Scientist: One arginine on a target loop takes hydrogen bonds from a stretch of the antibody's light-chain backbone. The target is Na(+)-translocating NADH-quinone reductase subunit B, and the binder is an Fv, numbered sequentially along each chain.

Target: MELKELKQFVANHDNFEIRVITHSGSRFYQVELEDVEGERHMLTQRHKPMLFRSLDDVYLELKRAGIHRAYLVQHVPQDEVIGRDAHYSEPLTSRMPLVF

Starting antibody: VH: EVQLVESGGGLVQPGGSLRLSCAASGFTFDDYFIHWVRQAPGKGLEWVARIYPYAGTTNYADSVKGRFTISADTSKNTAYLQMNSLRAEDTAVYYCARTFGLSLGLGLDYWGQGTLVTVSS VL: DIQMTQSPSSLSASVGDRVTITCRASQDIDNLLAWYQQKPGKAPKLLIYSADSLESGVPSRFSGSGSGTDFTLTISSLQPEDFATYYCQQDYSDTLTFGQGTKVEIK

Predicted complex (target, then binder):
């Protein structure tokens, strides 16, 4: 999902979850949207996953899109890419609410 | 169409001050970092400073910290570089350029034409 | 600051040659590297971002590769319009830095 699409989605929908993804061994954050059907969409720009240096940078960009809440989710990425989509394995019970 | 137009360059004595402007059009100004990059005659590129106008976030090269201030006026879609305590080594063509948002790795995708600053006695 | 070292500082090549320029970072920068082309009297132009992604409107003879500390810009078949100076630039730090440049001269 491109950033423009996220901004439009948030303006037109009330039921979604924003997930801030951190990876073991990575210094960067990524963002996903989970829709009401449980589908997860990586936030992209120019068709590349957006990478952020800090949570503060993530908060600034999400605030621009009208987003003030998210969950911080820890991922342990699977070794190697399995097909085109990388699958992140995380227990749902390990996510932390963020308010900003 | 995207445009970045620098102005305000000129001749100034050492220890003097000068303010550069970067007028932007054709894109959502608040969505971009605006950068200043300079190039001394016959030399390579040197990044100077950047601002993210939406948040006022700024960063500076060590060579200009304490002497240069980057700012923005969102109502005019314009970024500024206030240069104080100028030295001969600040002599360069000053370019403004843009990068989308706070996401990393997207590069400086548009550059202005540059404005010449000469610091000489 | 992260130092970016380019090799070579200059080169001469003929039209049709394969040209390779390298860039080394003083620390691991993941894939957060861009390449620029600058022709005399002109502003730089973005060629490659994120180490290997081609900017829109850039000819497919340009390609980038590498990650970590070692990066390469390749021109698969040098054209007369490719006479220019090439710069790498890291975006890993909030204080961006450029390599010193590589001048490509066409015989």
């Amino acid at each position: 999902m491109e950033l423009k699409e996220l901004k439009q989605f948030v303006a037109n929908h009330d039921n979604f979850e924003i997930r801030v993804i951190t990876h073991s061994g990575s210094r960067f954050y990524q963002v996903e949207l989970e829709d009401v059907e449980g589908e997860r969409h990586m936030l992209t720009q120019r068709h590349k996953p957006m990478l952020f240096r800090s949570l503060d940078d993530v908060y600034l960009e999400l605030k621009r899109a009208g987003i003030h809440r998210a969950y911080l989710v820890q991922h342990v990425p699977q070794d190697e890419v399995i097909g085109r989509d990388a699958h992140y394995s995380e227990p749902l019970t390990s996510r932390m609410p963020l308010v900003f | 169409e995207v445009q970045l137009v620098e102005s305000g360059g000129g001749l100034v004595q050492p220890g003097g001050s000068l303010r550069l402007s970067c007028a932007a059009s054709g894109f959502t100004f608040d969505d971009y970092f605006i950068h200043w990059v300079r190039q001394a005659p016959g030399k390579g590129l040197e990044w100077v400073a950047r601002i993210y106008p939406y948040a006022g976030t700024t960063n500076y090269a060590d060579s200009v910290k304490g002497r240069f201030t980057i700012s923005a006026d969102t109502s005019k879609n314009t970024a500024y570089l206030q240069m104080n305590s100028l030295r001969a080594e600040d002599t360069a063509v000053y370019y403004c350029a843009r990068t989308f948002g706070l996401s990393l790795g997207l590069g400086l995708d548009y550059w202005g034409q540059g404005t010449l600053v000469t610091v000489s006695s | 600051d992260i130092q970016m070292t380019q090799s070579p500082s200059s080169l001469s090549a003929s039209v049709g040659d394969r040209v390779t320029i390298t860039c080394r970072a003083s620390q691991d920068i993941d894939n957060l590297l861009a390449w620029y082309q600058q022709k005399p009297g002109k502003a730089p132009k973005l060629l490659i971002y994120s180490a290997d992604s081609l900017e829109s409107g850039v000819p497919s003879r340009f390609s980038g590769s590498g990650s970590g500390t070692d990066f390469t810009l390749t021109i698969s078949s040098l054209q007369p319009e490719d006479f220019a100076t090439y710069y790498c630039q890291q975006d890993y730090s909030d204080t961006l830095t450029f390599g010193q440049g590589t001048k490509v001269e066409i015989k």

What kind of evidence do we have?

Colleague: All structures and binding effects here are computed, with no experimental measurement behind them. Each step alters the template, meaning the best design so far.

Scientist: What does heavy-chain L104V do?

Colleague: It is predicted to improve binding and enters the template. Valine keeps leucine's contacts with target F28 and R53 and the backbone hydrogen bond to L51, while also packing against L51. Light-chain D91 gains a salt bridge to target R53. The shorter, branched side chain may let these loops fit more closely.

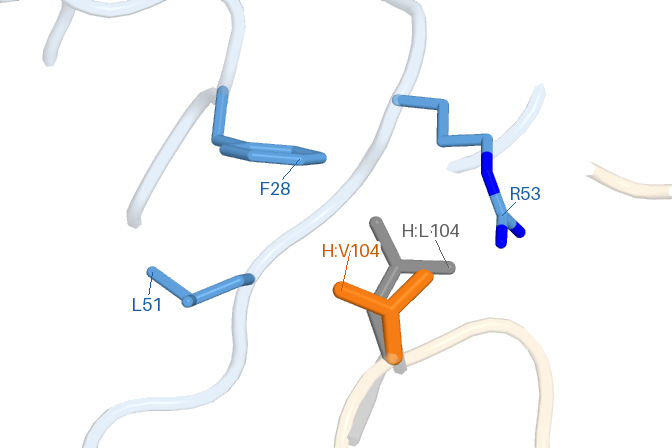
Heavy-chain L104V, with the old side chain gray, the new one orange, and target F28, L51 and R53 blue. Dashes in these pictures mark polar contacts in a single prediction; only those that persist from model to model count as bonds in the text.

Scientist: And heavy-chain L102H with light-chain Y49P and E55A?

Colleague: The modelled interaction gets much weaker. Histidine gains a hydrogen bond to target D57 but loses leucine's contacts with E61. Both light-chain swaps release target R46, removing ring packing and a salt bridge. Any of these losses could contribute.

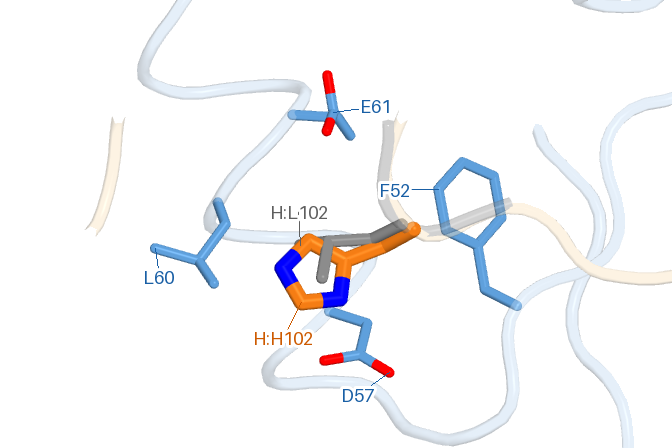
Heavy-chain L102H beside target F52, D57, L60 and E61.

Scientist: How about heavy-chain Y54L?

Colleague: That is predicted to impair binding. Leucine still rests against target R64, though heavy-chain L102 loses its packing with target E61. Tyrosine's hydroxyl-bearing ring may suit the arginine better.

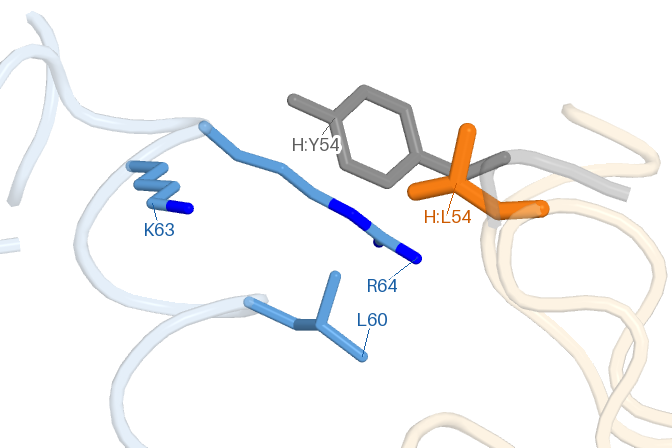
Heavy-chain Y54L near target L60, K63 and R64.

Scientist: What happens with light-chain D52R?

Colleague: It is predicted to impair binding severely. Aspartate only grazes target K48, and arginine finds no lasting partner. So small a contact loss explains little, but placing positive charge near a lysine may cause repulsion.

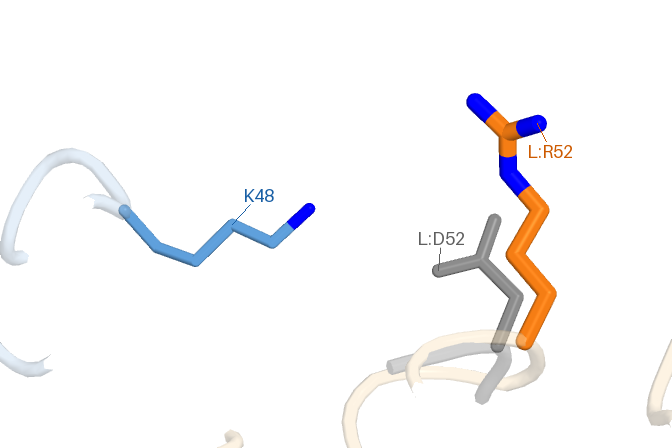
Light-chain D52R near target K48.

Scientist: And light-chain S93D?

Colleague: Here the modelled interaction gets weaker. Either residue bonds to target R53 through its backbone, so the contacts don't explain the difference.

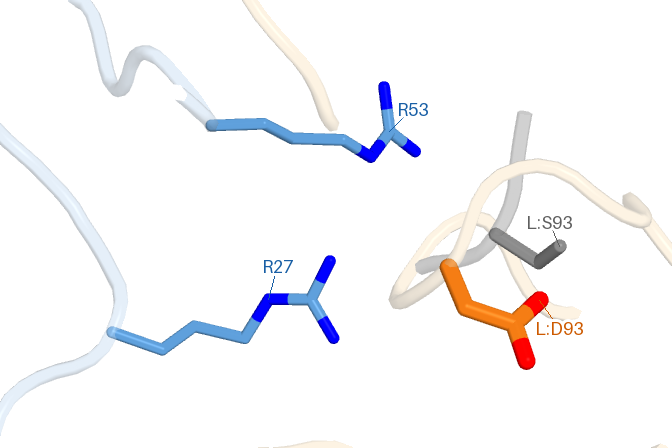
Light-chain S93D with target R27 and R53.

Scientist: What about heavy-chain Y52K, G101L and L106Y together?

Colleague: They are predicted to impair binding greatly. Lysine trades tyrosine's hydrogen bonds to target E61 and R64 for a salt bridge to D57, which the new leucine merely brushes. The new tyrosine adds contacts with target R46 and the Q45 backbone, but packing against target L3, L60 and R64 is lost elsewhere. Those losses may outweigh the gains.

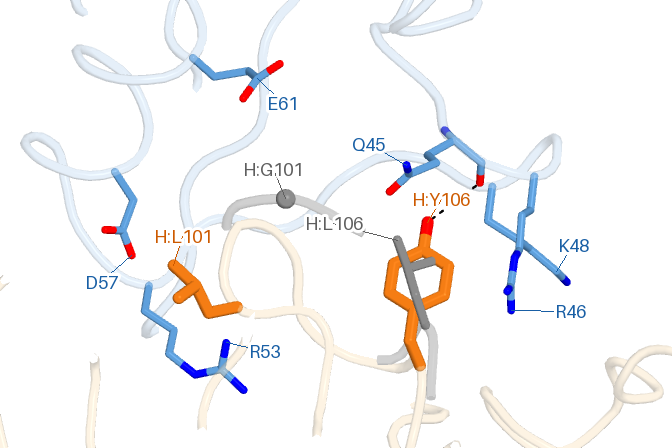
Heavy-chain L106Y and G101L among target Q45, R46, D57 and E61.

Scientist: Suppose the swaps are heavy-chain Y52W, Y54A and D109E.

Colleague: The modelled interaction becomes far weaker. Tryptophan lies against target L60 and R64 without tyrosine's hydrogen bonds, and alanine hardly reaches R64. Glutamate turns a marginal contact with target R46 into a salt bridge, apparently too little compensation.

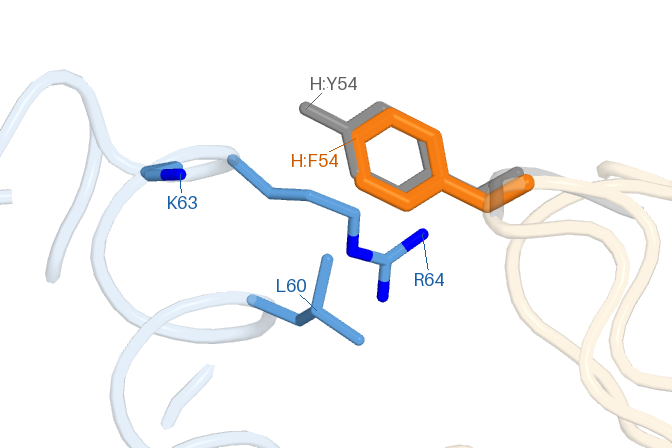
Heavy-chain Y54F near target L60, K63 and R64.

Scientist: And the step that precedes that combination, heavy-chain Y54F alone on the same template?

Colleague: It is predicted to impair binding, though less than the combination. Phenylalanine preserves the packing against target R64. That suggests the hydroxyl matters, although no specific contact shows why.

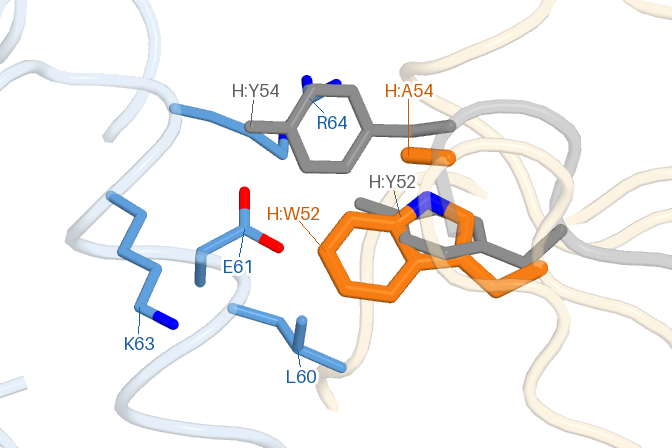
Heavy-chain Y52W and Y54A beside target L60, E61 and R64.

Scientist: What comes of heavy-chain D109E with light-chain Y92F and S93N?

Colleague: The modelled interaction gets weaker. The swapped light-chain residues keep their contacts with target R27, F28 and R53. Salt bridges even form between heavy-chain E109 and target R46, and between light-chain D94 and target R53, leaving the decline unexplained.

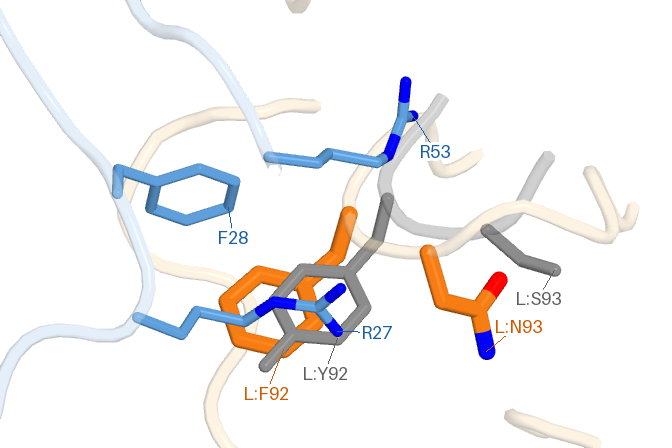
Light-chain Y92F and S93N with target R27, F28 and R53.

Scientist: And heavy-chain F33E with light-chain D91L, D94Q and T95L?

Colleague: This step is predicted to improve binding, and all four swaps join the template. Light-chain L91 gives up the salt bridge to target R53 but keeps the backbone bond, while light-chain Q94 packs where aspartate only skimmed that arginine. Heavy-chain R50 no longer sits close to it, possibly easing repulsion. Heavy-chain 33 and light-chain 95 have no stable target contact before or after. No single swap can take the credit.

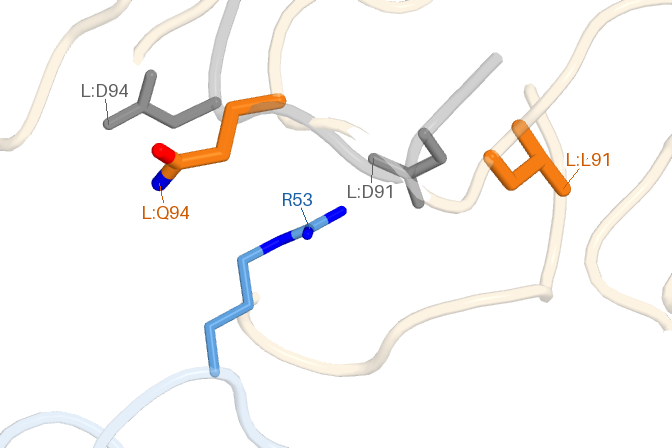
Light-chain D91L and D94Q around target R53.

Scientist: What about heavy-chain Y52L, Y54L and V104L?

Colleague: Together they are predicted to impair binding sharply. They replace two tyrosines contacting target L60 and R64, plus the valine against L51. No reliable bound arrangement emerges, so the new contacts are unknown.

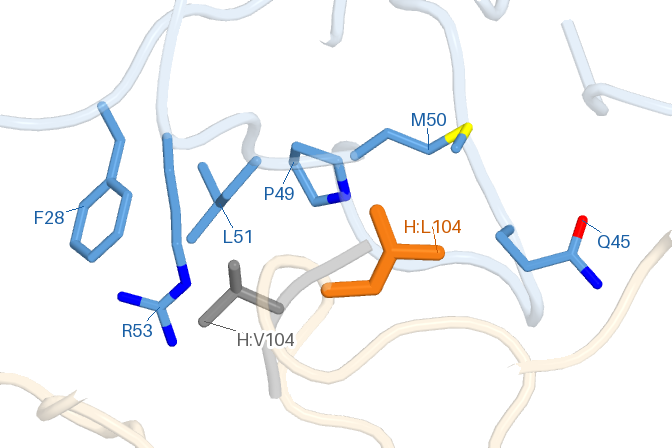
Heavy-chain V104L, overlaid on the earlier design's pose, with target F28, L51 and R53.

Scientist: And heavy-chain Y52L, F100Y and G105P?

Colleague: The modelled interaction gets stronger, making this the template. Heavy-chain Y100 retains phenylalanine's packing with target L3 and Q45, adds M50 and E61, and hydrogen-bonds to E61 and R64. It may thereby take over from heavy-chain Y52, whose replacement loses its bonds to those same partners. Proline lightly touches target R53, where glycine had no steady contact. The three effects aren't separated.

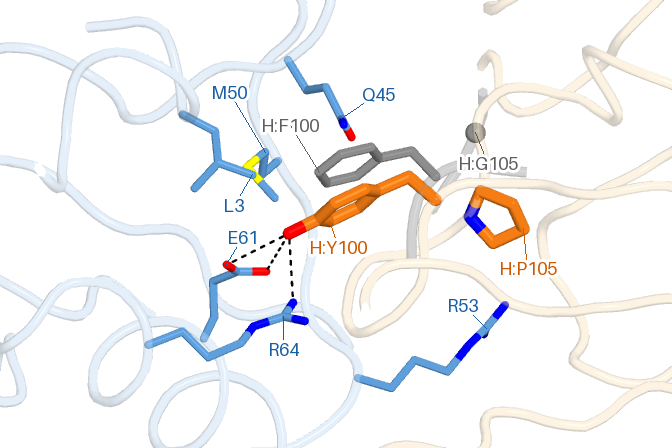
Heavy-chain F100Y and G105P with target L3, Q45, M50, R53, E61 and R64.

Scientist: How do heavy-chain Y100R and L102F fare with light-chain L91Q?

Colleague: Predicted binding is essentially unchanged, so the template stays. Arginine packs less widely than tyrosine and forms a salt bridge to target E61, but approaches positively charged R64. Phenylalanine shifts packing from target D57 to R64, and glutamine keeps the backbone bond to R53. Gains and losses may cancel.

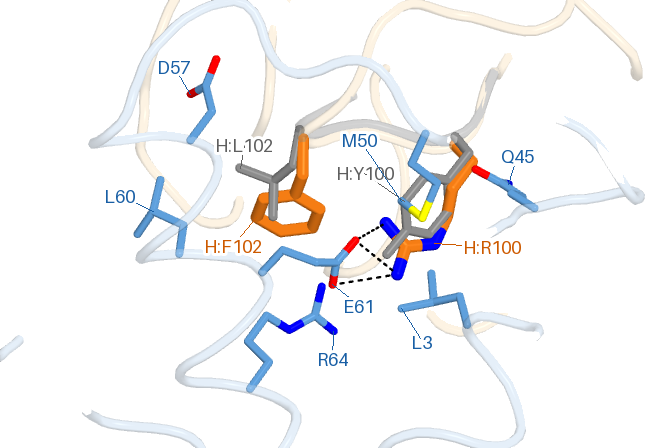
Heavy-chain Y100R and L102F among target Q45, D57, L60, E61 and R64.

Scientist: What of heavy-chain L106H with light-chain L32Y and S53N?

Colleague: That combination is predicted to impair binding substantially. In the template, the leucines contact target R46, F28 and L51, and serine hydrogen-bonds to K48. Larger or more polar replacements might fit poorly, but the variant cannot be placed with enough confidence to tell.

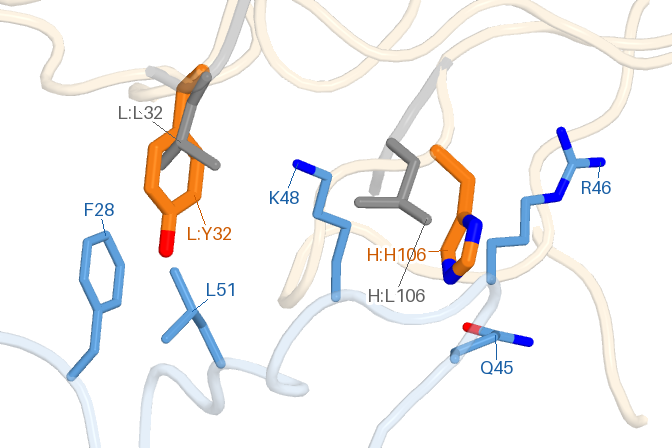
Light-chain L32Y and heavy-chain L106H, overlaid on the earlier design's pose, with target F28, R46 and L51.

Scientist: And heavy-chain D31N and S103D with light-chain Y49S and L91M?

Colleague: The modelled interaction gets much weaker, and the antibody shifts. Asparagine loses the salt bridge to target R64, and aspartate loses serine's packing with M50 and F52, perhaps because charge suits that nonpolar patch poorly. The swapped light-chain residues let go of target R46, K48 and R53.

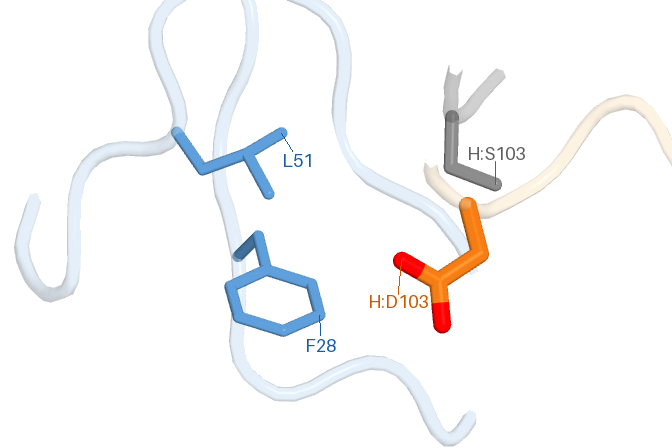
Heavy-chain S103D, with the old binder overlaid on the new pose, near target F28 and L51.

Scientist: What do heavy-chain Y54W, Y100L, G101K and V104E do?

Colleague: They are predicted to impair binding heavily, with no dependable pose. Leucine cannot supply the side-chain hydrogen bonds to target E61 and R64, and glutamate would put charge beside nonpolar F28 and L51. Both are plausible causes, but neither is isolated.

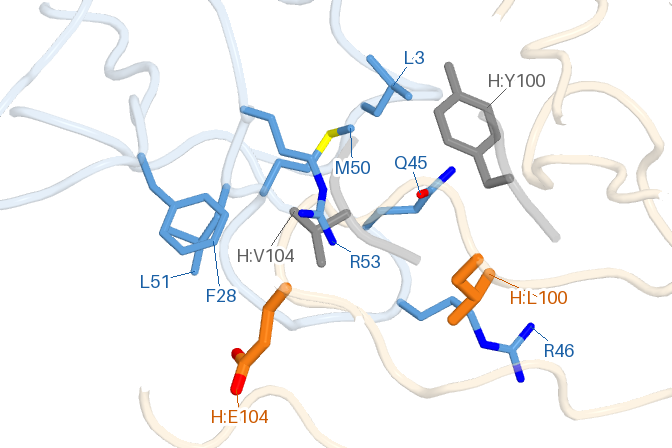
Heavy-chain Y100L and V104E with target L3, F28, Q45, M50 and L51.

Scientist: Which design comes out best overall?

Colleague: The template carrying heavy-chain F33E, Y52L, F100Y, L104V and G105P with light-chain D91L, D94Q and T95L. Its modelled interaction is much stronger than the starting antibody's, and its interface is predicted with confidence.

Final antibody: VH: EVQLVESGGGLVQPGGSLRLSCAASGFTFDDYEIHWVRQAPGKGLEWVARILPYAGTTNYADSVKGRFTISADTSKNTAYLQMNSLRAEDTAVYYCARTYGLSVPLGLDYWGQGTLVTVSS VL: DIQMTQSPSSLSASVGDRVTITCRASQDIDNLLAWYQQKPGKAPKLLIYSADSLESGVPSRFSGSGSGTDFTLTISSLQPEDFATYYCQQLYSQLLTFGQGTKVEIK

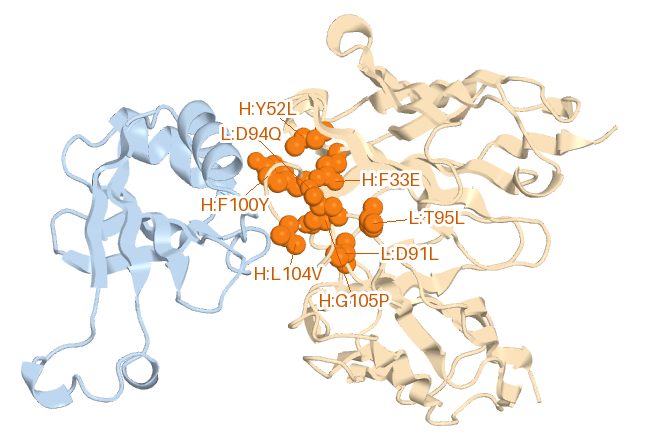
The final complex, with the target pale blue, the binder pale orange, and side chains differing from the start as orange spheres.

Scientist: So what does this target want from a binder?

Colleague: The predictions favor a heavy-chain loop combining close packing with hydrogen bonds: tyrosine at 100 reaching target E61 and R64, a hydrophobic residue at 102 against target L60, small serine at 103 beside target M50 and F52, and compact valine at 104 against target F28 and L51. Only the valine's benefit is isolated. Heavy-chain 54 prefers tyrosine to leucine or phenylalanine.

Around that core, the favored design pairs acids with target bases: heavy-chain D31 with R64, heavy-chain D109 and light-chain E55 with R46, and light-chain D52 with K48. Light-chain Y49 and Y92 supply aromatic packing, while target R53 is held by backbone bonds and packing, without needing a salt bridge.

The predictions argue against arginine at light-chain 52, aspartate at light-chain 93, and combinations that put charge at heavy-chain 103 or 104 or strip contacts from target R46, E61 and R64 without replacing them.